# Editing a minibinder against a PII-like signaling protein

The surface covered by the binder on its target, a PII-like signaling protein from Methylobacterium, consisted mostly of β-strands, bordered by loops and a stretch of helix. It offered an open strand edge and nonpolar patches interspersed with charged side chains. All structures and binding effects described here came from a predictive model, not from experiment.

Target sequence: MPEAHPMIPAEIGMLRIYVRRADRAAPRERRPFWRPRPGRNPLYRELILRAKTAGLMNAVAHPAQYGYSDHGPVREDGVEVSDPQLTVCVELIGRRAQLEQFCRQQGDLLADKIVVYKHLERWCVGPNGITPADVPQQREASRP

Starting minibinder, 63 residues: MSMEEAVEAVAQYLLKKYDKVELFKNDEFTRIIAYVDGEVKETVKFIKDKDGKVLVFELEDFN

Predicted structure:
Amino acid sequence: MPEAHPMIPAEIGMLRIYVRRADRAAPRERRPFWRPRPGRNPLYRELILRAKTAGLMNAVAHPAQYGYSDHGPVREDGVEVSDPQLTVCVELIGRRAQLEQFCRQQGDLLADKIVVYKHLERWCVGPNGITPADVPQQREASRP
Amino acid sequence: MSMEEAVEAVAQYLLKKYDKVELFKNDEFTRIIAYVDGEVKETVKFIKDKDGKVLVFELEDFN
Repeated sequence: MPEAHPMIPAEIGMLRIYVRRADRAAPRERRPFWRPRPGRNPLYRELILRAKTAGLMNAVAHPAQYGYSDHGPVREDGVEVSDPQLTVCVELIGRRAQLEQFCRQQGDLLADKIVVYKHLERWCVGPNGITPADVPQQREASRP
Repeated sequence: MSMEEAVEAVAQYLLKKYDKVELFKNDEFTRIIAYVDGEVKETVKFIKDKDGKVLVFELEDFN
């Protein structure tokens, strides 16, 4: 079989992290007993903030109701009360090495979470269309 | 409209508004990211559901 992954120095990928909407980030710092504890950041928001601090290329969070379920699509419901059990999909884009390091550094937040890595192709958008970003332009080899 | 047509249309629209537009994709989804001065300003995600319908999400960028 041919190699599935040639040696490319700048492999780009995505971590897809599934958390519950109601999950909260564990406090990293002890708070003095006299300070209020009104609520901790949602875990999905904390993951995005840490991804930005780590210099990842992109980070988003969205409900998983549109793209993933065990046996079928999750419908948008008209219930006034949000289901705290809803799954949030956090997606982080970056170089594979950065994403691997992120997983190591954020092990406390990612404990018992489903984390999936996906390879991504990076492309540039120009006026004449969309071309691969990581492949040298073979048009340089075009004879004038 | 096919996914490729939707992606191209949005990518060209964003290119008129922003300095740089990049696209990240695999078999499952496509994400378009638009920049000004190296800062992310807009993110759009395209996926197909189980019926093949193209879904488009304008996503919040967290600075």

The binder's first strand paired with that edge, V21, L23 and K25 making backbone hydrogen bonds to target V125, W123 and E121. Binder F24 lay against target I12, M57, I93, L120 and R122. Each step was compared with the working design, the best found up to that point.

## Step 1: E28Q/L59F

E28Q/L59F left predicted binding about the same and was not kept. Glutamine gave up a binder loop's salt bridge to target K118, while phenylalanine in the fourth strand rested on target V60 and H62, where leucine had only grazed V60. Loss and gain may have cancelled.

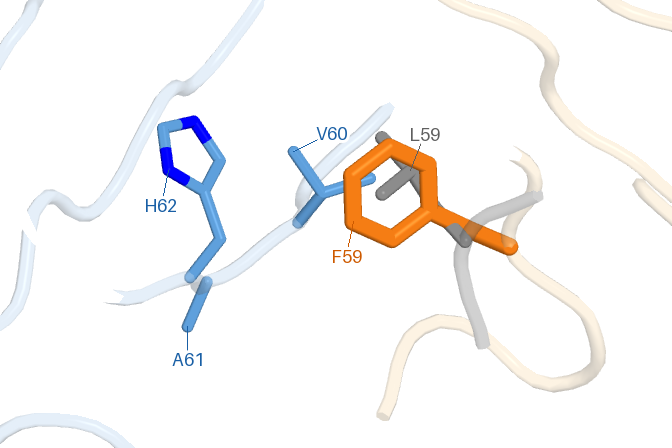
L59F beside target V60, A61 and H62, with the old side chain gray, the new one orange and target residues blue. Only one of the repeated predictions is pictured each time, with dashes for its possible hydrogen bonds; the text goes by what most predictions agree on, which may be fewer bonds.

## Step 2: N26M

N26M made the binder less likely to bind, by the model, and was dropped. Asparagine in the first strand had sat against target L120. The longer methionine may have fitted poorly, but no reliable arrangement of the complex emerged to show this.

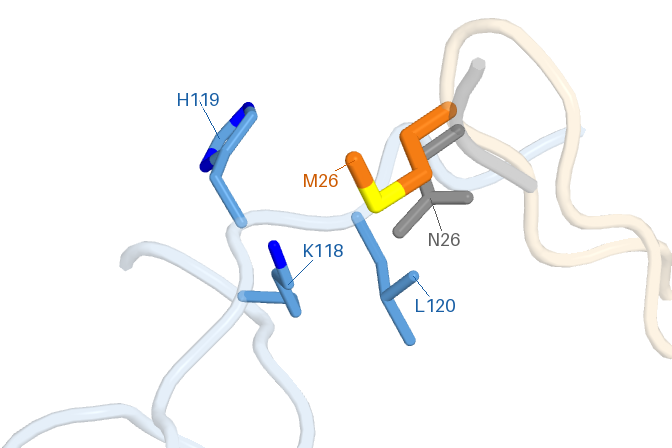
N26M with target K118, H119 and L120.

## Step 3: E8L

E8L was predicted to diminish binding and was discarded. Leucine in the binder's helix settled on target I130, which glutamate had only brushed. However, binder Q12 lost its hydrogen bond to the backbone of target G126, and binder L15 and L23 left target P127 and W123. The new contact apparently unsettled its neighbours.

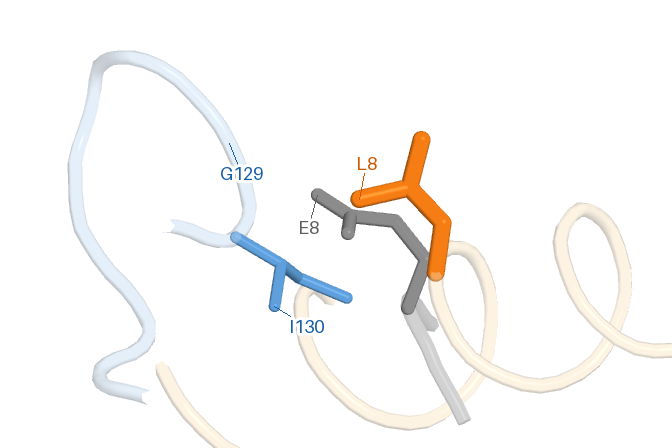
E8L with target G129 and I130.

## Step 4: F57Y

With F57Y the binder was about as likely to bind, by the model, so phenylalanine stayed. The original fourth-strand ring had touched target Y66, whereas tyrosine found no lasting partner, suggesting that this contact contributed little.

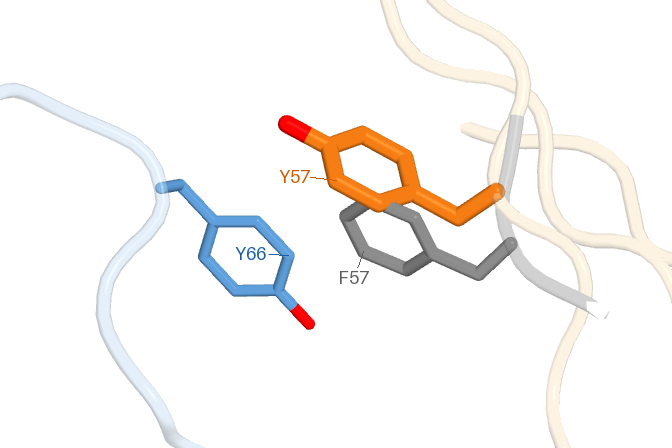
F57Y with target Y66.

## Step 5: K45E

K45E was predicted to boost binding and entered the working design. Lysine in the third strand had hydrogen-bonded to target H62 and paired with target E91, but lay near the target's positive R16. Glutamate instead formed a salt bridge with target R75. An acid may have suited these arginines better, even though it sat near target E91 and binder R31 now lay close to R75.

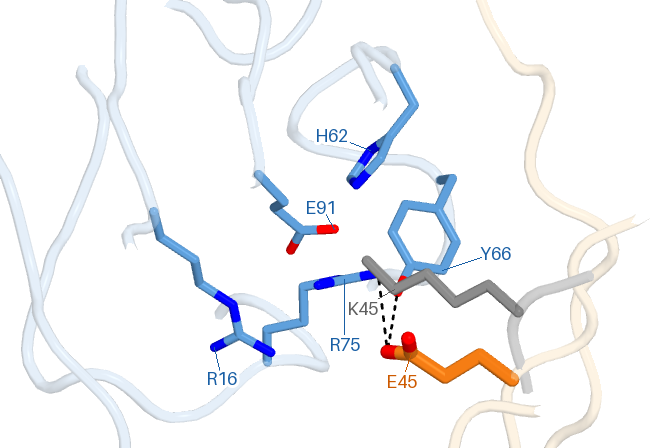
K45E with target R16, H62, Y66, R75 and E91.

## Step 6: R31D/D61Q

R31D/D61Q left the binder far less likely to bind, by the model, and was rejected. Binder R31, in the second strand, had formed a salt bridge with target E91, and binder D61 had rested on target V60. Placing aspartate opposite E91 plausibly caused repulsion, but the variant could not be positioned reliably, and this step did not separate the edits.

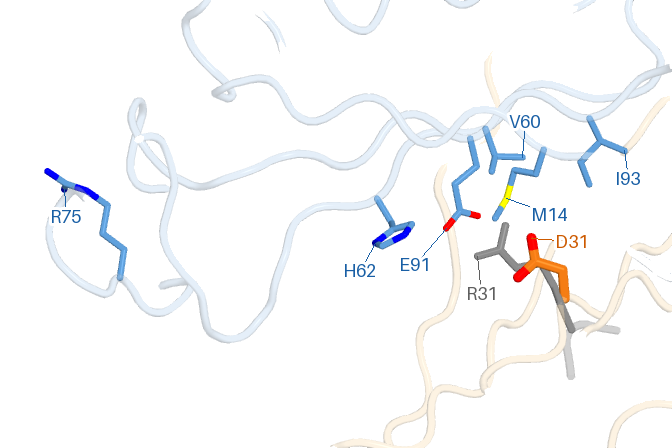
R31D with target M14, V60, H62, R75, E91 and I93.

## Step 7: F62G

F62G diminished predicted binding and was set aside. Phenylalanine in the binder's tail had lain against target Y44, A61 and H62, while glycine merely skimmed target I48 and A59. Removing the ring probably sacrificed buried surface and loosened the tail.

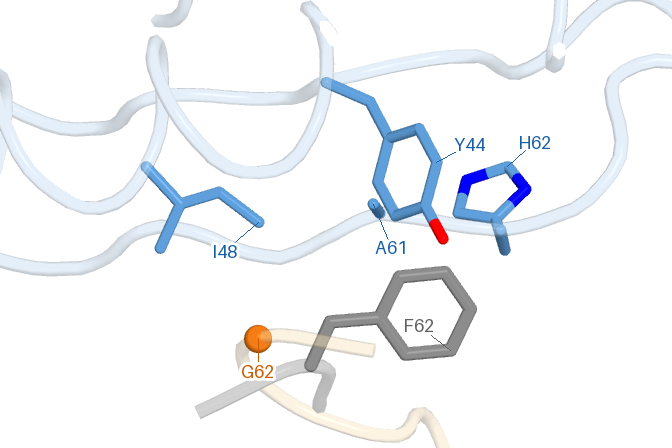
F62G with target Y44, I48, A61 and H62.

## Step 8: L55K

L55K had no appreciable effect on predicted binding, and the working design stood. Leucine in the fourth strand had lacked a regular partner; lysine formed a salt bridge with target D70. Binder D61 also paired with target K52, but the bridge from binder E45 to target R75 disappeared, perhaps offsetting these gains.

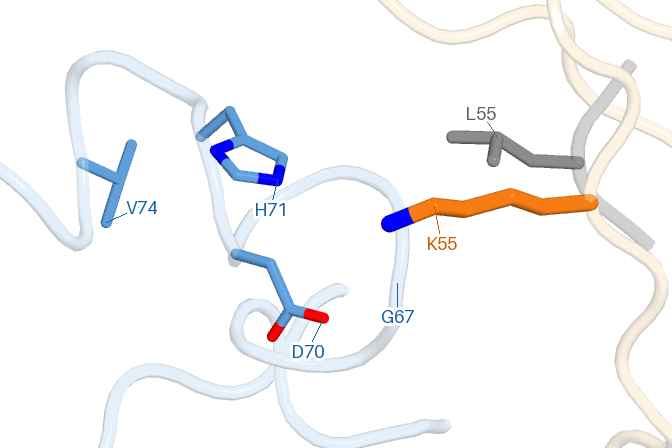
L55K with target G67, D70, H71 and V74.

## Step 9: R31D/L55K

R31D/L55K was predicted to diminish binding sharply and was dropped. Aspartate touched target I93 but faced target E91 with a like charge in place of a salt bridge, and lysine only grazed target Q65. Since L55K alone had been neutral, the charge reversal was the likely cause.

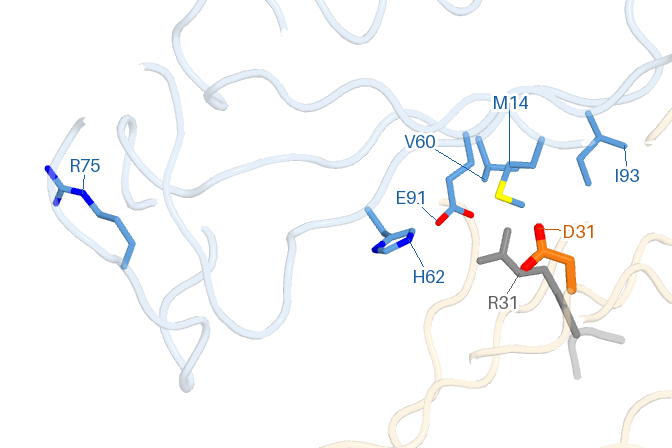
R31D with target M14, V60, H62, R75, E91 and I93.

## Step 10: K25R/I33T

By the model, K25R/I33T made binding neither more nor less likely, and it was not adopted. Arginine preserved lysine's backbone hydrogen bond to target E121 and its packing with E121 and W123, as suits a conservative exchange. The smaller threonine largely withdrew from target N58, at no evident net cost.

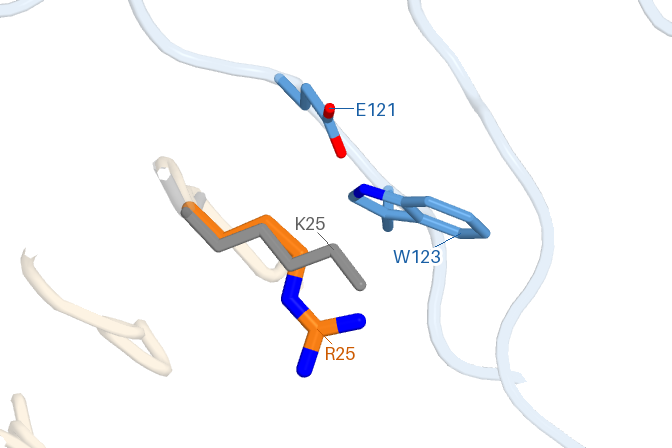
K25R with target E121 and W123.

## Step 11: V21F/F62L

After V21F/F62L the binder was much less likely to bind, by the model, and both edits were discarded. Valine had paired with and packed against target V125, and the tail's phenylalanine had covered target Y44, A61 and H62. Crowding at the strand edge or loss of the ring could have been responsible; no dependable structure was obtained.

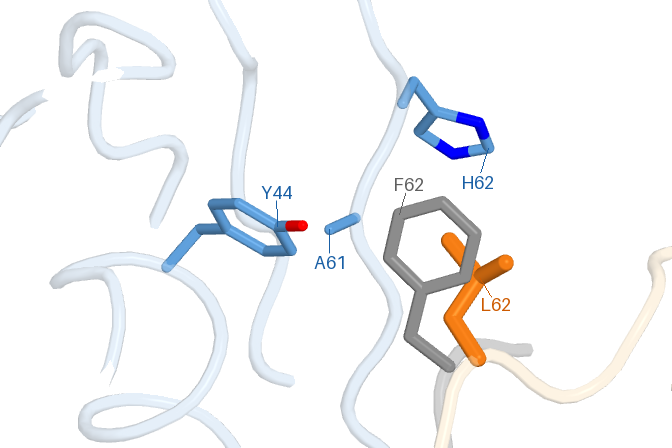
F62L with target Y44, A61 and H62.

## Step 12: L55K/D61Q

L55K/D61Q made the binder more likely to bind, by the model, and both edits were carried forward. Lysine just reached target S69, while glutamine touched target V60 more lightly than aspartate had, so the contacts did not explain the gain. The neutral result for L55K alone pointed to D61Q, by itself or in combination.

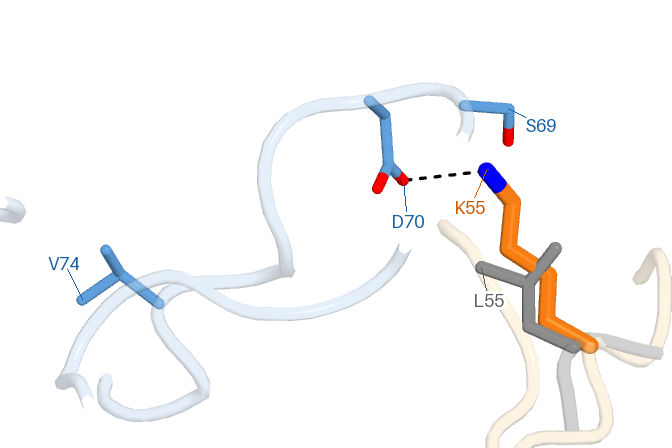
L55K with target S69, D70 and V74.

## Step 13: F29Y

Predicted binding diminished with F29Y, which was not retained. Either ring, projecting from the second strand, lay on target M14 and L120. Yet binder E28 lost a salt bridge to target R16, and binder K25 stopped packing against target E121, so the added hydroxyl may have disturbed the surrounding fit.

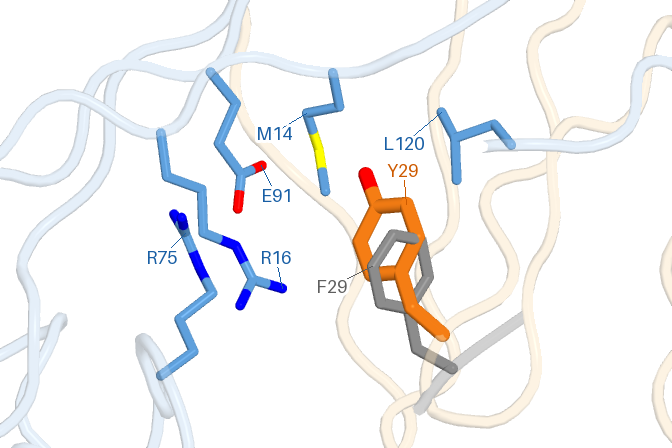
F29Y with target M14, R16, R75, E91 and L120.

## Step 14: V40P/E60D

V40P/E60D boosted predicted binding and joined the working design. Both positions made only glancing contacts before and after, proline near target M57 and N58, aspartate near target A59 to A61. Elsewhere, binder T43 gained a hydrogen bond to target N58, binder L59 settled on target V60, and binder Q61 made a backbone hydrogen bond with target K52. The pair may have acted indirectly by adjusting the binder's shape.

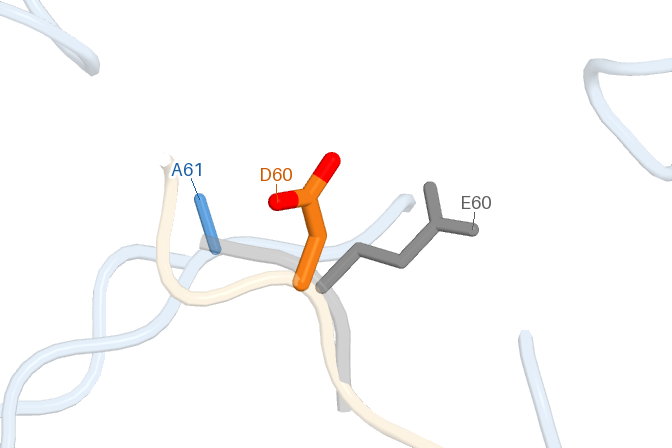
E60D with target A61, the old binder superimposed on the new pose.

## Step 15: A11T/L23I

A11T/L23I was predicted to diminish binding greatly and was rejected. Threonine still touched target V125. Isoleucine kept the backbone bond to target W123 but packed against V125 instead of W123 and I130. The binder shifted, losing its hydrogen bonds to target G126 and N58; two β-branched side chains may have fitted badly around V125.

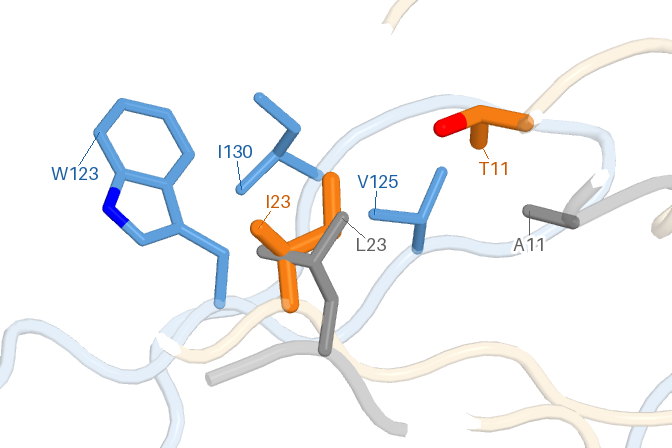
L23I and A11T with target W123, V125 and I130.

## Step 16: E45R/F62L

E45R/F62L rendered the binder less likely to bind, by the model, and was dropped. Arginine hydrogen-bonded to target H62, where glutamate had engaged target Y66. Leucine abandoned the ring's seat on target Y44, R45, I48 and A61, scarcely reaching target K52. Either edit could have contributed.

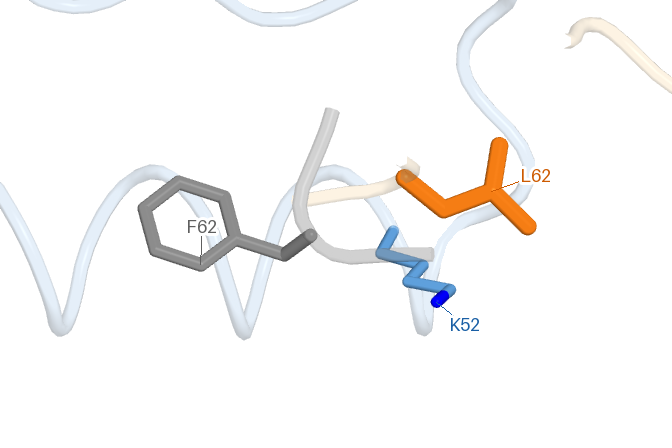
F62L with target K52, the old binder superimposed on the new pose.

## Step 17: F29Y/T43S

F29Y/T43S strongly diminished predicted binding and was not kept. Tyrosine added a hydrogen bond to target E91, but the bridge from binder E28 to target R16 was again lost. Serine gave up threonine's hydrogen bond to target N58 and most of its contact with V60, possibly compounding the cost of tyrosine.

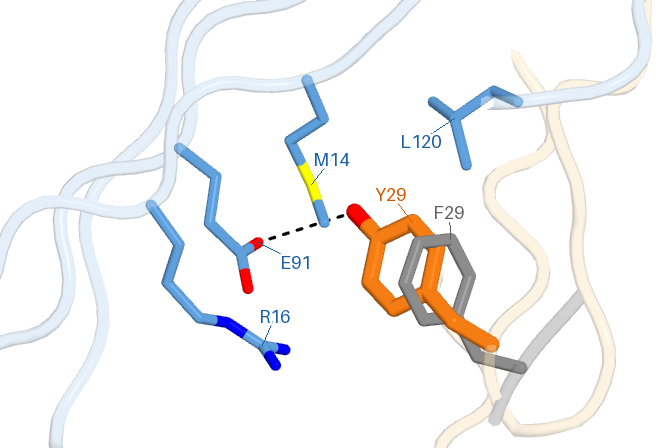
F29Y with target M14, R16, E91 and L120.

## The resulting design: V40P/K45E/L55K/E60D/D61Q

The best design came from step 14. By the model, it was far more likely to bind than the starting design, and its interface was predicted with confidence.

Final sequence: MSMEEAVEAVAQYLLKKYDKVELFKNDEFTRIIAYVDGEPKETVEFIKDKDGKVKVFELDQFN

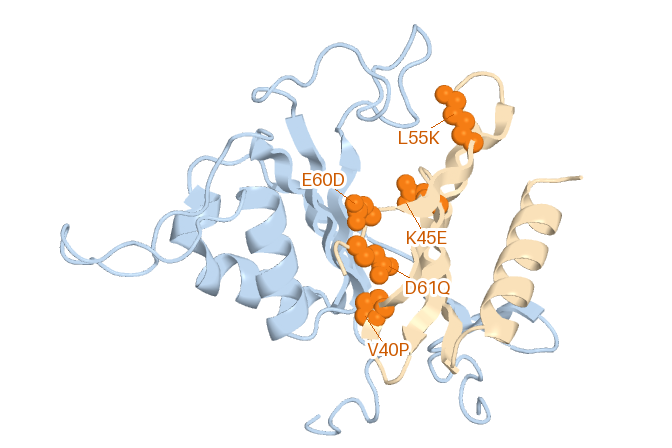
The whole final complex, with the target pale blue, the binder pale orange and side chains differing from the start as orange spheres.

## What the target wanted

The predictions favored a binder strand paired along target E121 to V125, with nonpolar packing from binder A11, L15, V21, L23 and F24, although L15 and F24 were never varied. They preferred phenylalanine at binder position 29, over target M14 and L120, and at 62, against the target's helix. Among polar residues, they favored arginine at binder position 31 facing target E91, glutamate over lysine at 45, and probably threonine at 43 beside target N58. The binder's K55 with Q61, and P40 with D60, were favored as pairs.

The predictions argued against aspartate at binder position 31, glycine at 62, tyrosine at 29, methionine at 26 and leucine at 8. Added bulk or branching around target V125 also looked unfavorable, though it was tried only in paired edits. A new contact was no assurance of better predicted binding when established ones were lost with it.